# Fitting a nanobody to the ribonuclease P protein component

The surface this nanobody covers on its target, the ribonuclease P protein component from Alphaproteobacteria, is formed by two helices and the ends of the chain. It mixes hydrophobic side chains with polar and charged ones.

Target sequence: MFMPILLQSIKKRIDFLRISKVGRKKFTKGFILQKVKRNDSSNTYLNKDFARVGLTVTKKVGTAVVRNKIKRRLRSLSNEILTNVGKKNYDYVIIANKKAAVMKYQELKEDLINAIK

Starting nanobody: EVQLVESGGGVVQPGGSLRLSCAASGFNIRYHGMSWVRQAPGKGPEWVSYIGILDVNIRYADSVKGRFTISRDNSKNTLYLQMNSLRPEDTALYYCAKPLSENNYLSYDLSSQGTLVTVSS

In silico complex, binder last:
């Protein structure tokens, strides 16, 4: 069994804001992917051996039930895809729209793979 | 229709080489990890090699490491196994497989029927 990269959650608002300001954006049908390489030469807490992922699902997307469904789907997708093809020392944010609740999982998967390139 | 069709098997002498191909239809292999598996006569299936999405996480069984090379051509939707320095113990039915998920590449939801490779003097 191979060892996927370590994937940690982005939890702090300041990290989401930083990535939003400086990250590269890729647009897909169900979400926007933001990505940015961490600069480890200026910050000793940034470990080169892991990626981080944050999920943003705003209230305008839908009800709490819909938002929780989207979070579950995107968390599962991140665990399957980013752990395998994400880059160490990168931060990722997935910003969902309501289509992410109803798209086929395979469609979300294909979109994420294309967006990561 | 979702299908994997392999080719390139045959009879070869020890030390020889063969190249196996596995053509996919009904799905795009670029979005999946892919594996080669072999089954020797009277034995259970043995995982041989894996190539992940975007051609990362390439892995080999210890018994073939250094001799076999997995690759693919996404434009032809085809997976390959280059087998060099073949030995009699490599004699098996070789088939390709699509994993159930990228985190569980030892379980398959699609496999080909297999092509026989015989290595004999």
């Amino acid at each position: 069994m191979f060892m996927p990269i370590l994937l940690q959650s982005i939890k702090k608002r300041i990290d989401f804001l930083r990535i939003s300001k400086v990250g590269r954006k890729k647009f897909t049908k169900g979400f926007i992917l933001q990505k940015v390489k961490r600069n480890d030469s200026s910050n000793t807490y940034l470990n080169k051996d892991f990626a981080r992922v944050g999920l943003t699902v705003t209230k305008k997307v839908g009800t709490a039930v819909v938002r929780n469904k989207i979070k579950r789907r995107l968390r599962s997708l991140s665990n399957e895809i980013l752990t395998n093809v994400g880059k160490k020392n990168y931060d990722y944010v997935i910003i969902a729209n309501k289509k992410a609740a109803v798209m086929k999982y395979q469609e979300l998967k294909e979109d994420l793979i294309n967006a990561i390139k | 229709e979702v299908q994997l069709v392999e080719s390139g098997g045959g009879v070869v002498q020890p030390g020889g080489s063969l190249r196996l191909s596995c053509a996919a239809s009904g799905f795009n292999i670029r979005y999946h990890g892919m594996s080669w598996v072999r089954q020797a006569p009277g034995k259970g299936p043995e995982w041989v090699s894996y190539i992940g999405i975007l051609d990362v996480n390439i892995r080999y069984a210890d018994s073939v490491k250094g001799r076999f090379t997995i690759s693919r051509d996404n434009s032809k939707n085809t997976l390959y196994l280059q087998m060099n320095s073949l030995r009699p113990e490599d004699t098996a039915l070789y088939y390709c497989a699509k994993p159930l998920s990228e985190n569980n590449y030892l379980s398959y939801d699609l496999s080909s029927q297999g092509t026989l490779v015989t290595v004999s003097s």

Residues are numbered sequentially along each chain, not by an antibody scheme. All structures and binding effects here are computed rather than measured. Each candidate carries mutations in the binder and is compared with the parent sequence, the best design up to that point.

## The binding loops and their partners

Candidate 1. How would you label the Y31F variant with respect to binding: gain, loss or neutral?

Prediction: Neutral. In CDR1, the binder's first binding loop, Y31 rests against target E110, I113 and N114. Phenylalanine keeps this packing but loses the hydrogen bond to target N114 and a backbone hydrogen bond to target K109. The ring seems to matter more than these bonds. The parent sequence stays.

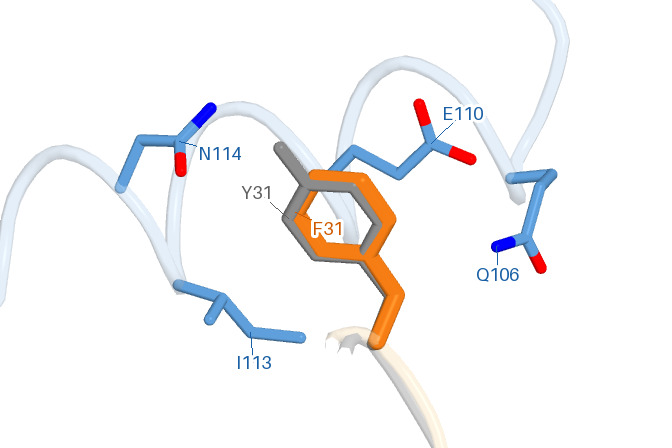
Y31F beside target Q106, E110, I113 and N114, with the old side chain in gray, the new one in orange and target residues in blue. Throughout, dashed lines are the polar contacts of just the one model drawn; the description keeps to bonds found in a majority of the models.

Candidate 2. Claim: the variant with R30Y and I53F binds about as well as the parent sequence. True or false?

Prediction: False; it is predicted to bind far worse and is dropped. Binder R30 lies near the like-charged target K117, while I53 in CDR2 nestles against target I81, V85 and I113. The variant cannot be placed reliably. Phenylalanine may crowd that hydrophobic patch, but either mutation could be responsible.

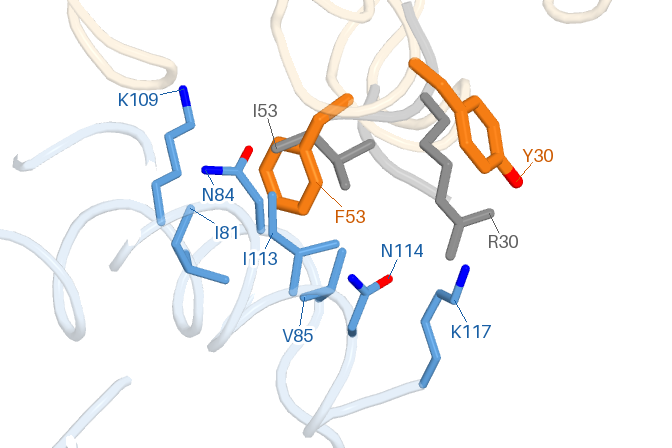
R30Y and I53F with target I81, V85, I113 and K117 among their neighbours.

Candidate 3. Does Y105M improve binding, or is it a liability?

Prediction: It is a serious liability in the model, so Y105 stays. This CDR3 tyrosine lies against target M1 and F2 and hydrogen-bonds to the backbone of F2. Flexible methionine may hold the loop less firmly, though the variant yields no dependable structure to check this against.

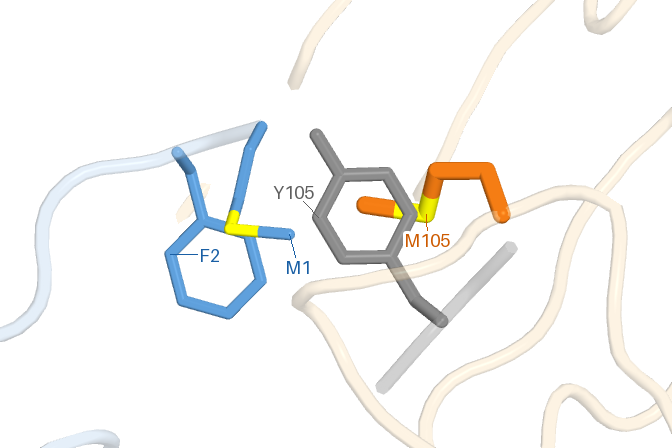
Y105M laid onto the pose of the parent sequence, beside target M1 and F2.

Candidate 4. A colleague thinks the L54F variant binds more poorly than the parent sequence. Do you agree?

Prediction: No, computed binding is comparable. Binder L54 in CDR2 touches target V85 and I113. Phenylalanine keeps both and reaches target K117, while binder Y31 loses its backbone hydrogen bond to target K109. The site appears to accept either hydrophobic side chain, and L54 is retained.

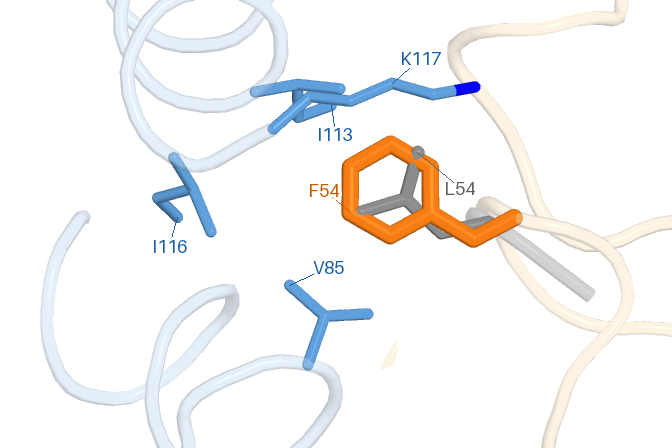
L54F with target V85, I113, I116 and K117.

Candidate 5. If we introduce N103H, should we expect the binder to improve?

Prediction: No, expect a decline. Binder N103 in CDR3 hydrogen-bonds to target N84 and the backbone of target N79. Histidine's ring may fit this polar spot less easily than a small amide, although the variant's placement is uncertain. The mutation is discarded.

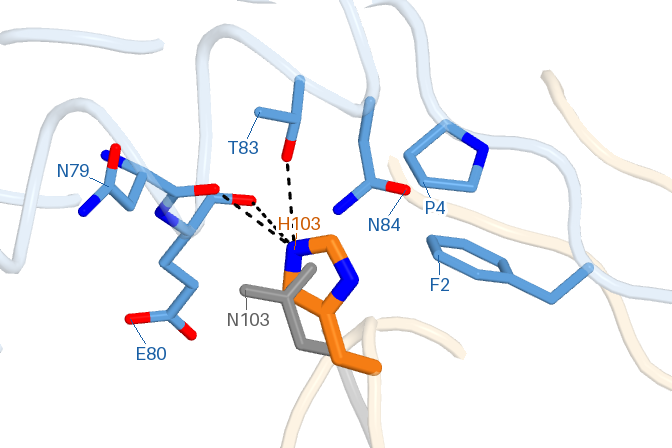
N103H near target F2, N79, E80, T83 and N84.

## The charged rim and the target's N-terminus

Candidate 6. Is the variant with R30E and N104D a gain, a loss or neutral for binding?

Prediction: A computed gain. Binder R30 puts a positive charge beside target K117, whereas E30 forms a salt bridge with it. Binder E102 also gains packing against target K109. Position 104 in CDR3 has no lasting target contact before or after. Turning repulsion into attraction is a plausible cause, but N104D may contribute. Both mutations enter the parent sequence.

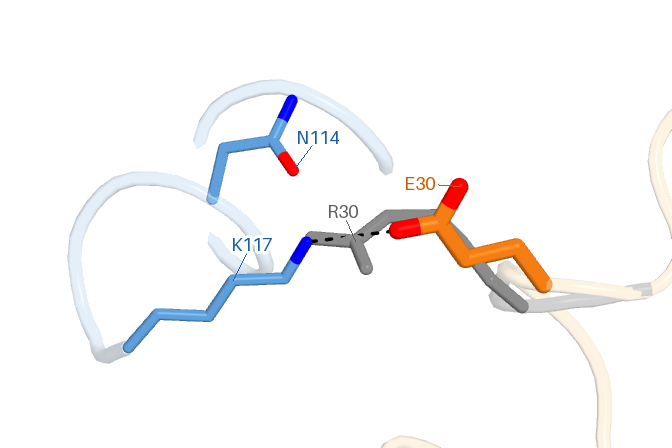
R30E with target N114 and K117.

Candidate 7. Claim: the Y105P variant and the parent sequence bind about equally. True or false?

Prediction: False; the variant is modelled to bind worse and is set aside. Proline touches target M1 but gives up tyrosine's packing and hydrogen bond with target F2. Hydrogen bonds from binder Y31, H32 and E102 to target K109, Q106 and E80, respectively, also disappear. In this parent sequence, the disturbance seems to spread across the interface.

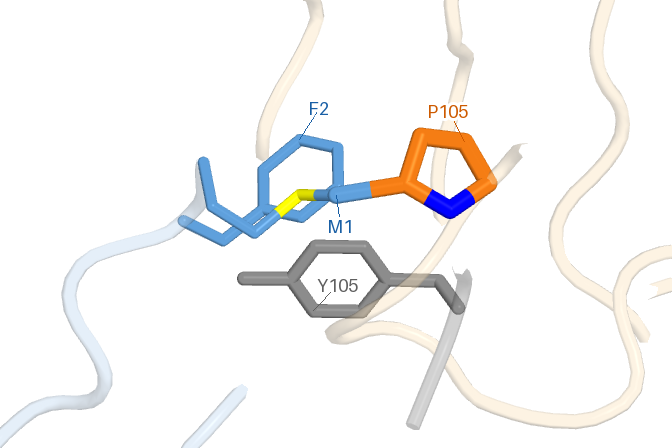
Y105P with target M1 and F2.

Candidate 8. Do E30R and V56A together improve binding, or are they a liability?

Prediction: They are a predicted liability and are not kept. Binder R30 hydrogen-bonds to target N114, but replaces the salt bridge to target K117 with a pairing of like charges. Position 56 in CDR2 only grazes target N84 and V85 as either valine or alanine. This points toward the charge reversal without isolating it.

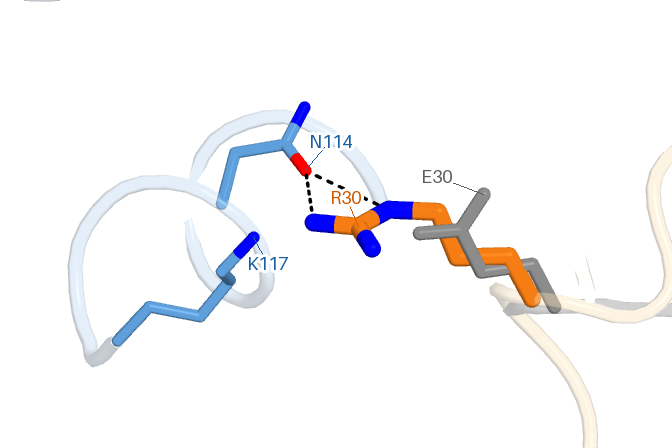
E30R with target N114 and K117.

## CDR1, CDR2 and the helical face

Candidate 9. Is it true, as a colleague suspects, that the N28D variant binds more poorly than the parent sequence?

Prediction: No, expected binding is comparable. Neither residue makes a stable target contact from this CDR1 position, so the added charge has no evident partner. Binder R59 picks up a contact with target M1, but the parent sequence is unchanged.

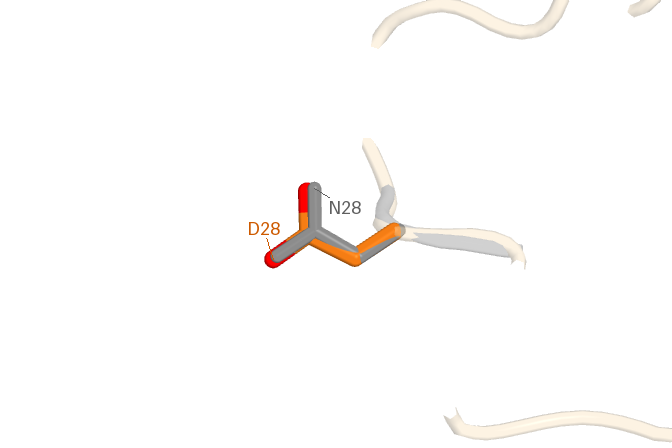
N28D, with no target residue close enough to be drawn.

Candidate 10. If we introduce Y31E and Y105I, should we expect an improvement?

Prediction: No, expect a steep decline. The pair removes two binder rings, one against target E110, I113 and N114, the other against target M1 and F2. No trustworthy pose emerges. Glutamate may be repelled by target E110, but its effect cannot be separated from isoleucine's. Both are dropped.

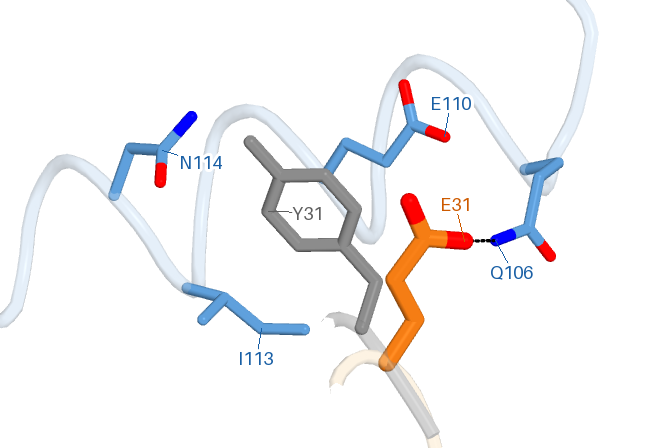
Y31E with target Q106, E110, I113 and N114.

Candidate 11. Which label suits the binding of the V56L variant: gain, loss or neutral?

Prediction: Neutral. Binder V56 only brushes target N84 and V85, while the longer leucine settles against V85. Binder N103 also gains a hydrogen bond to target T83. Extra contacts need not raise predicted affinity, and V56 stays.

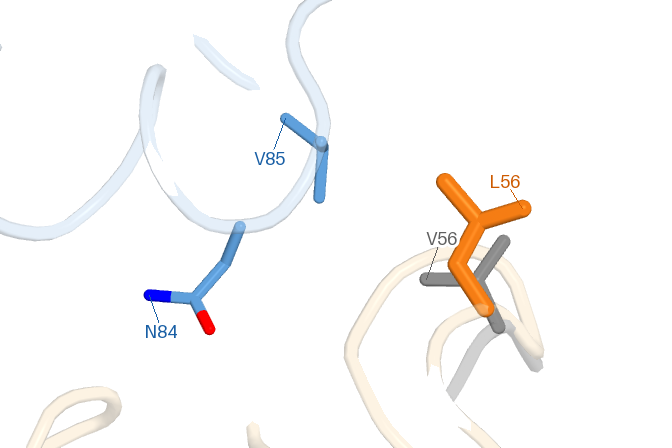
V56L with target N84 and V85.

Candidate 12. Claim: the Y31R variant binds about as well as the parent sequence. True or false?

Prediction: False; it is expected to bind far worse and is rejected. Arginine might seem a good partner for target E110, yet the variant finds no convincing pose. Since phenylalanine is tolerated here, the likely cost is the loss of a ring lying against target E110, I113 and N114.

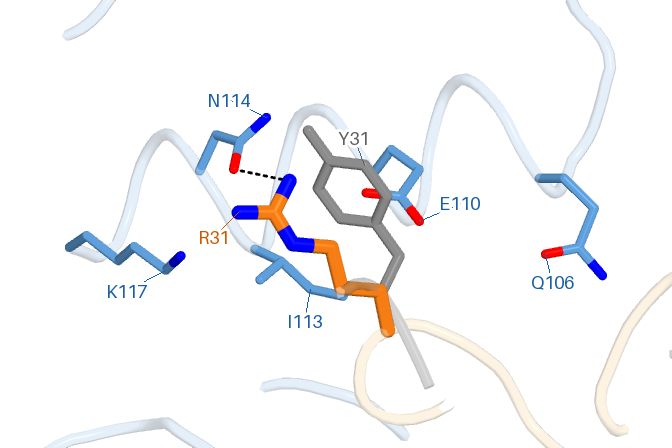
Y31R with target Q106, E110, I113, N114 and K117.

## CDR3 and the surrounding contacts

Candidate 13. Does L100K improve binding, or is it a liability?

Prediction: It improves modelled binding and joins the parent sequence. Neither leucine nor lysine at this CDR3 position holds a steady contact with the target, and binder H32 loses its hydrogen bond to target Q106. The contacts do not explain the gain.

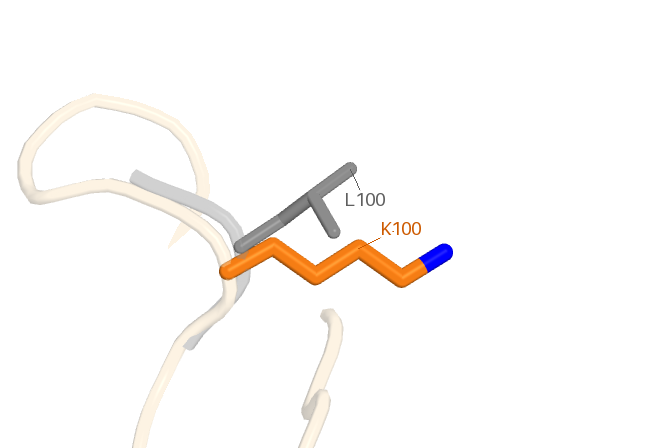
L100K, with no target residue near enough to be shown.

Candidate 14. A colleague expects the variant with H32T and R59L to bind more poorly than the parent sequence. What is your opinion?

Prediction: The computed result agrees with your colleague, and neither mutation is kept. Binder R59, just past CDR2, touches target M1 and F2 and hydrogen-bonds to the backbone of M1. Leucine has no side-chain donor and retains only the F2 contact. In CDR1, T32 loses histidine's faint contact with target Q106 and K109. Either loss may matter, despite new packing between binder V56 and target V85.

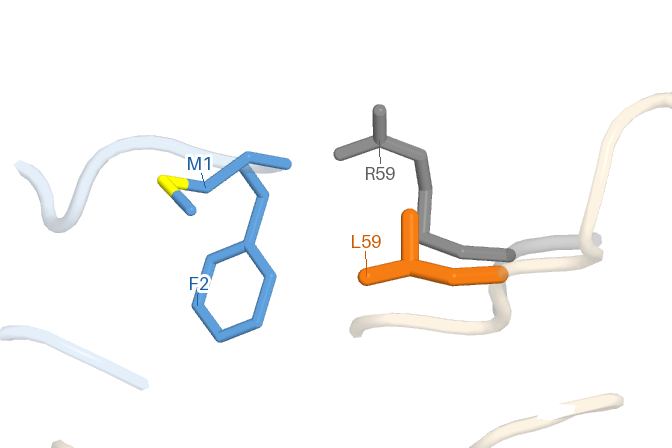
R59L with target M1 and F2.

Candidate 15. Should we expect the binder to improve with Y31W and S101K?

Prediction: No, expect a large decline. Binder W31 keeps tyrosine's packing but not its hydrogen bond to target N114. In CDR3, S101 skims target E80, yet K101 forms no lasting contact. Binder R59, E102 and N103 lose backbone hydrogen bonds with target M1, E80 and N79, respectively, although N103 gains contact with target F2. Either larger side chain may shift the loops, and both are discarded.

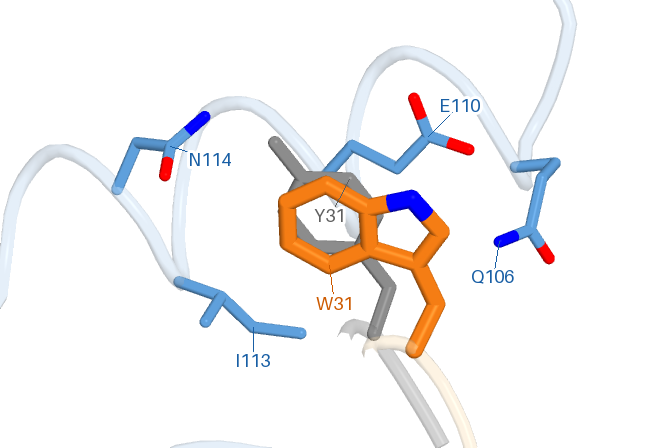
Y31W with target Q106, E110, I113 and N114.

Candidate 16. On the current parent sequence, is Y105P a gain, a loss or neutral for binding?

Prediction: A modelled gain, which is carried forward. Proline loses tyrosine's hydrogen bond to target F2 but still lies against that residue, now joined by binder W47 and L106. Binder N103 trades its hydrogen bonds with target N79 and N84 for packing against target E80. Only L100K distinguishes this variant from candidate 7, so K100 may let the stiffened loop settle more snugly around target F2.

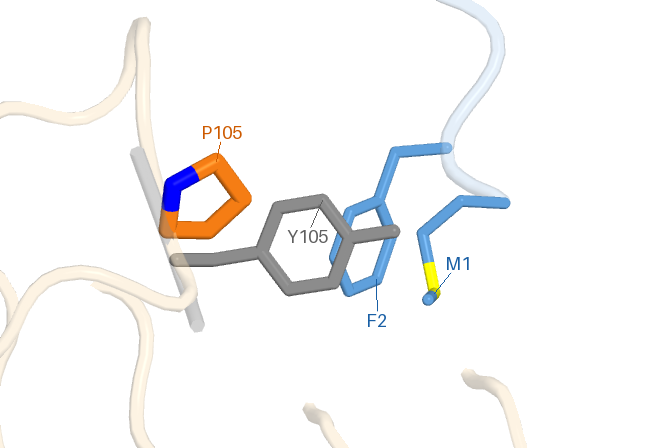
Y105P beside target M1 and F2.

Candidate 17. Claim: the variant with Y31F and Y50E and the parent sequence bind about equally. True or false?

Prediction: False; the variant is predicted to bind worse and is not adopted. Binder F31 keeps its packing but loses the hydrogen bond to target N114. At the edge of CDR2, E50 gives up tyrosine's contact with target F2. Binder W47 parts from target M1 and F2, and binder E102 loses a backbone hydrogen bond to target N84. New contacts from binder N57, R59 and N103 do not appear to compensate. Y50E is the likelier cause, since Y31F alone is neutral, though on an earlier parent sequence.

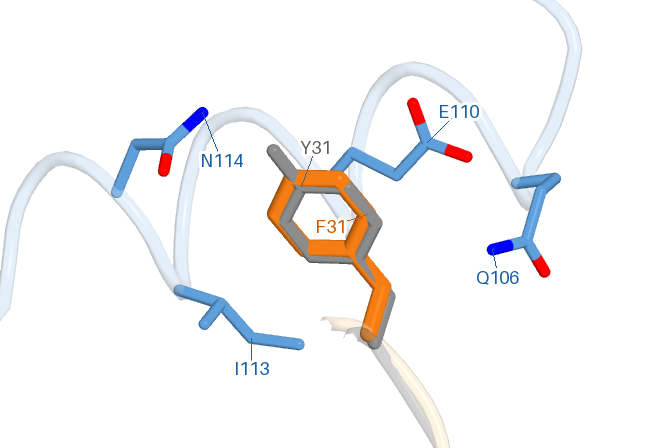
Y31F with target Q106, E110, I113 and N114.

## The whole interface

The best design is candidate 16, which carries R30E, L100K, N104D and Y105P. It is predicted to bind far better than the starting nanobody, and its interface is modelled with confidence.

Final sequence: EVQLVESGGGVVQPGGSLRLSCAASGFNIEYHGMSWVRQAPGKGPEWVSYIGILDVNIRYADSVKGRFTISRDNSKNTLYLQMNSLRPEDTALYYCAKPKSENDPLSYDLSSQGTLVTVSS

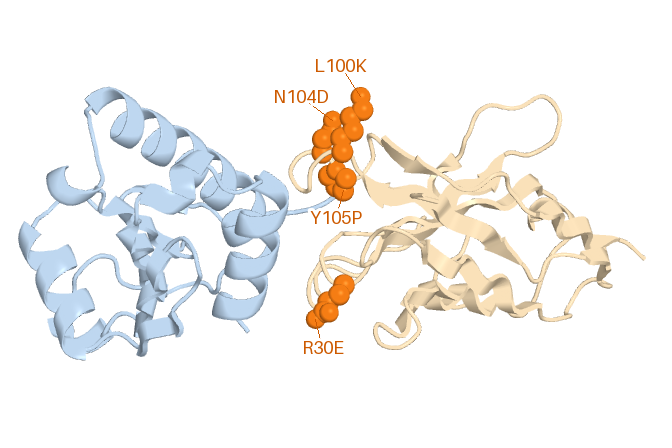
The final complex, with the target in pale blue, the binder in pale orange and the side chains that differ from the start as orange spheres.

On the helical face, the predictions favor tyrosine or phenylalanine at binder position 31, against target E110, I113 and N114. Hydrophobic side chains at binder positions 53 and 54 cover target V85 and I113, with room for a ring at 54. Charges at the rim are best complemented: binder E30 pairs with target K117, and binder E102, never mutated here, pairs with target K109.

Around target M1 and F2, the predictions favor a largely hydrophobic cradle of binder W47, Y50, P105 and L106, with R59 alongside. Proline at 105 helps with lysine at 100, whereas tyrosine is preferred with leucine there.

In the binder, the predictions argue against arginine at 31, histidine at 103 and methionine at 105. Less firmly, because the evidence comes from paired mutations, they also discourage a positive charge at 30, an acid at 31 or 50, extra bulk at 31, 53 or 101, and the loss of R59.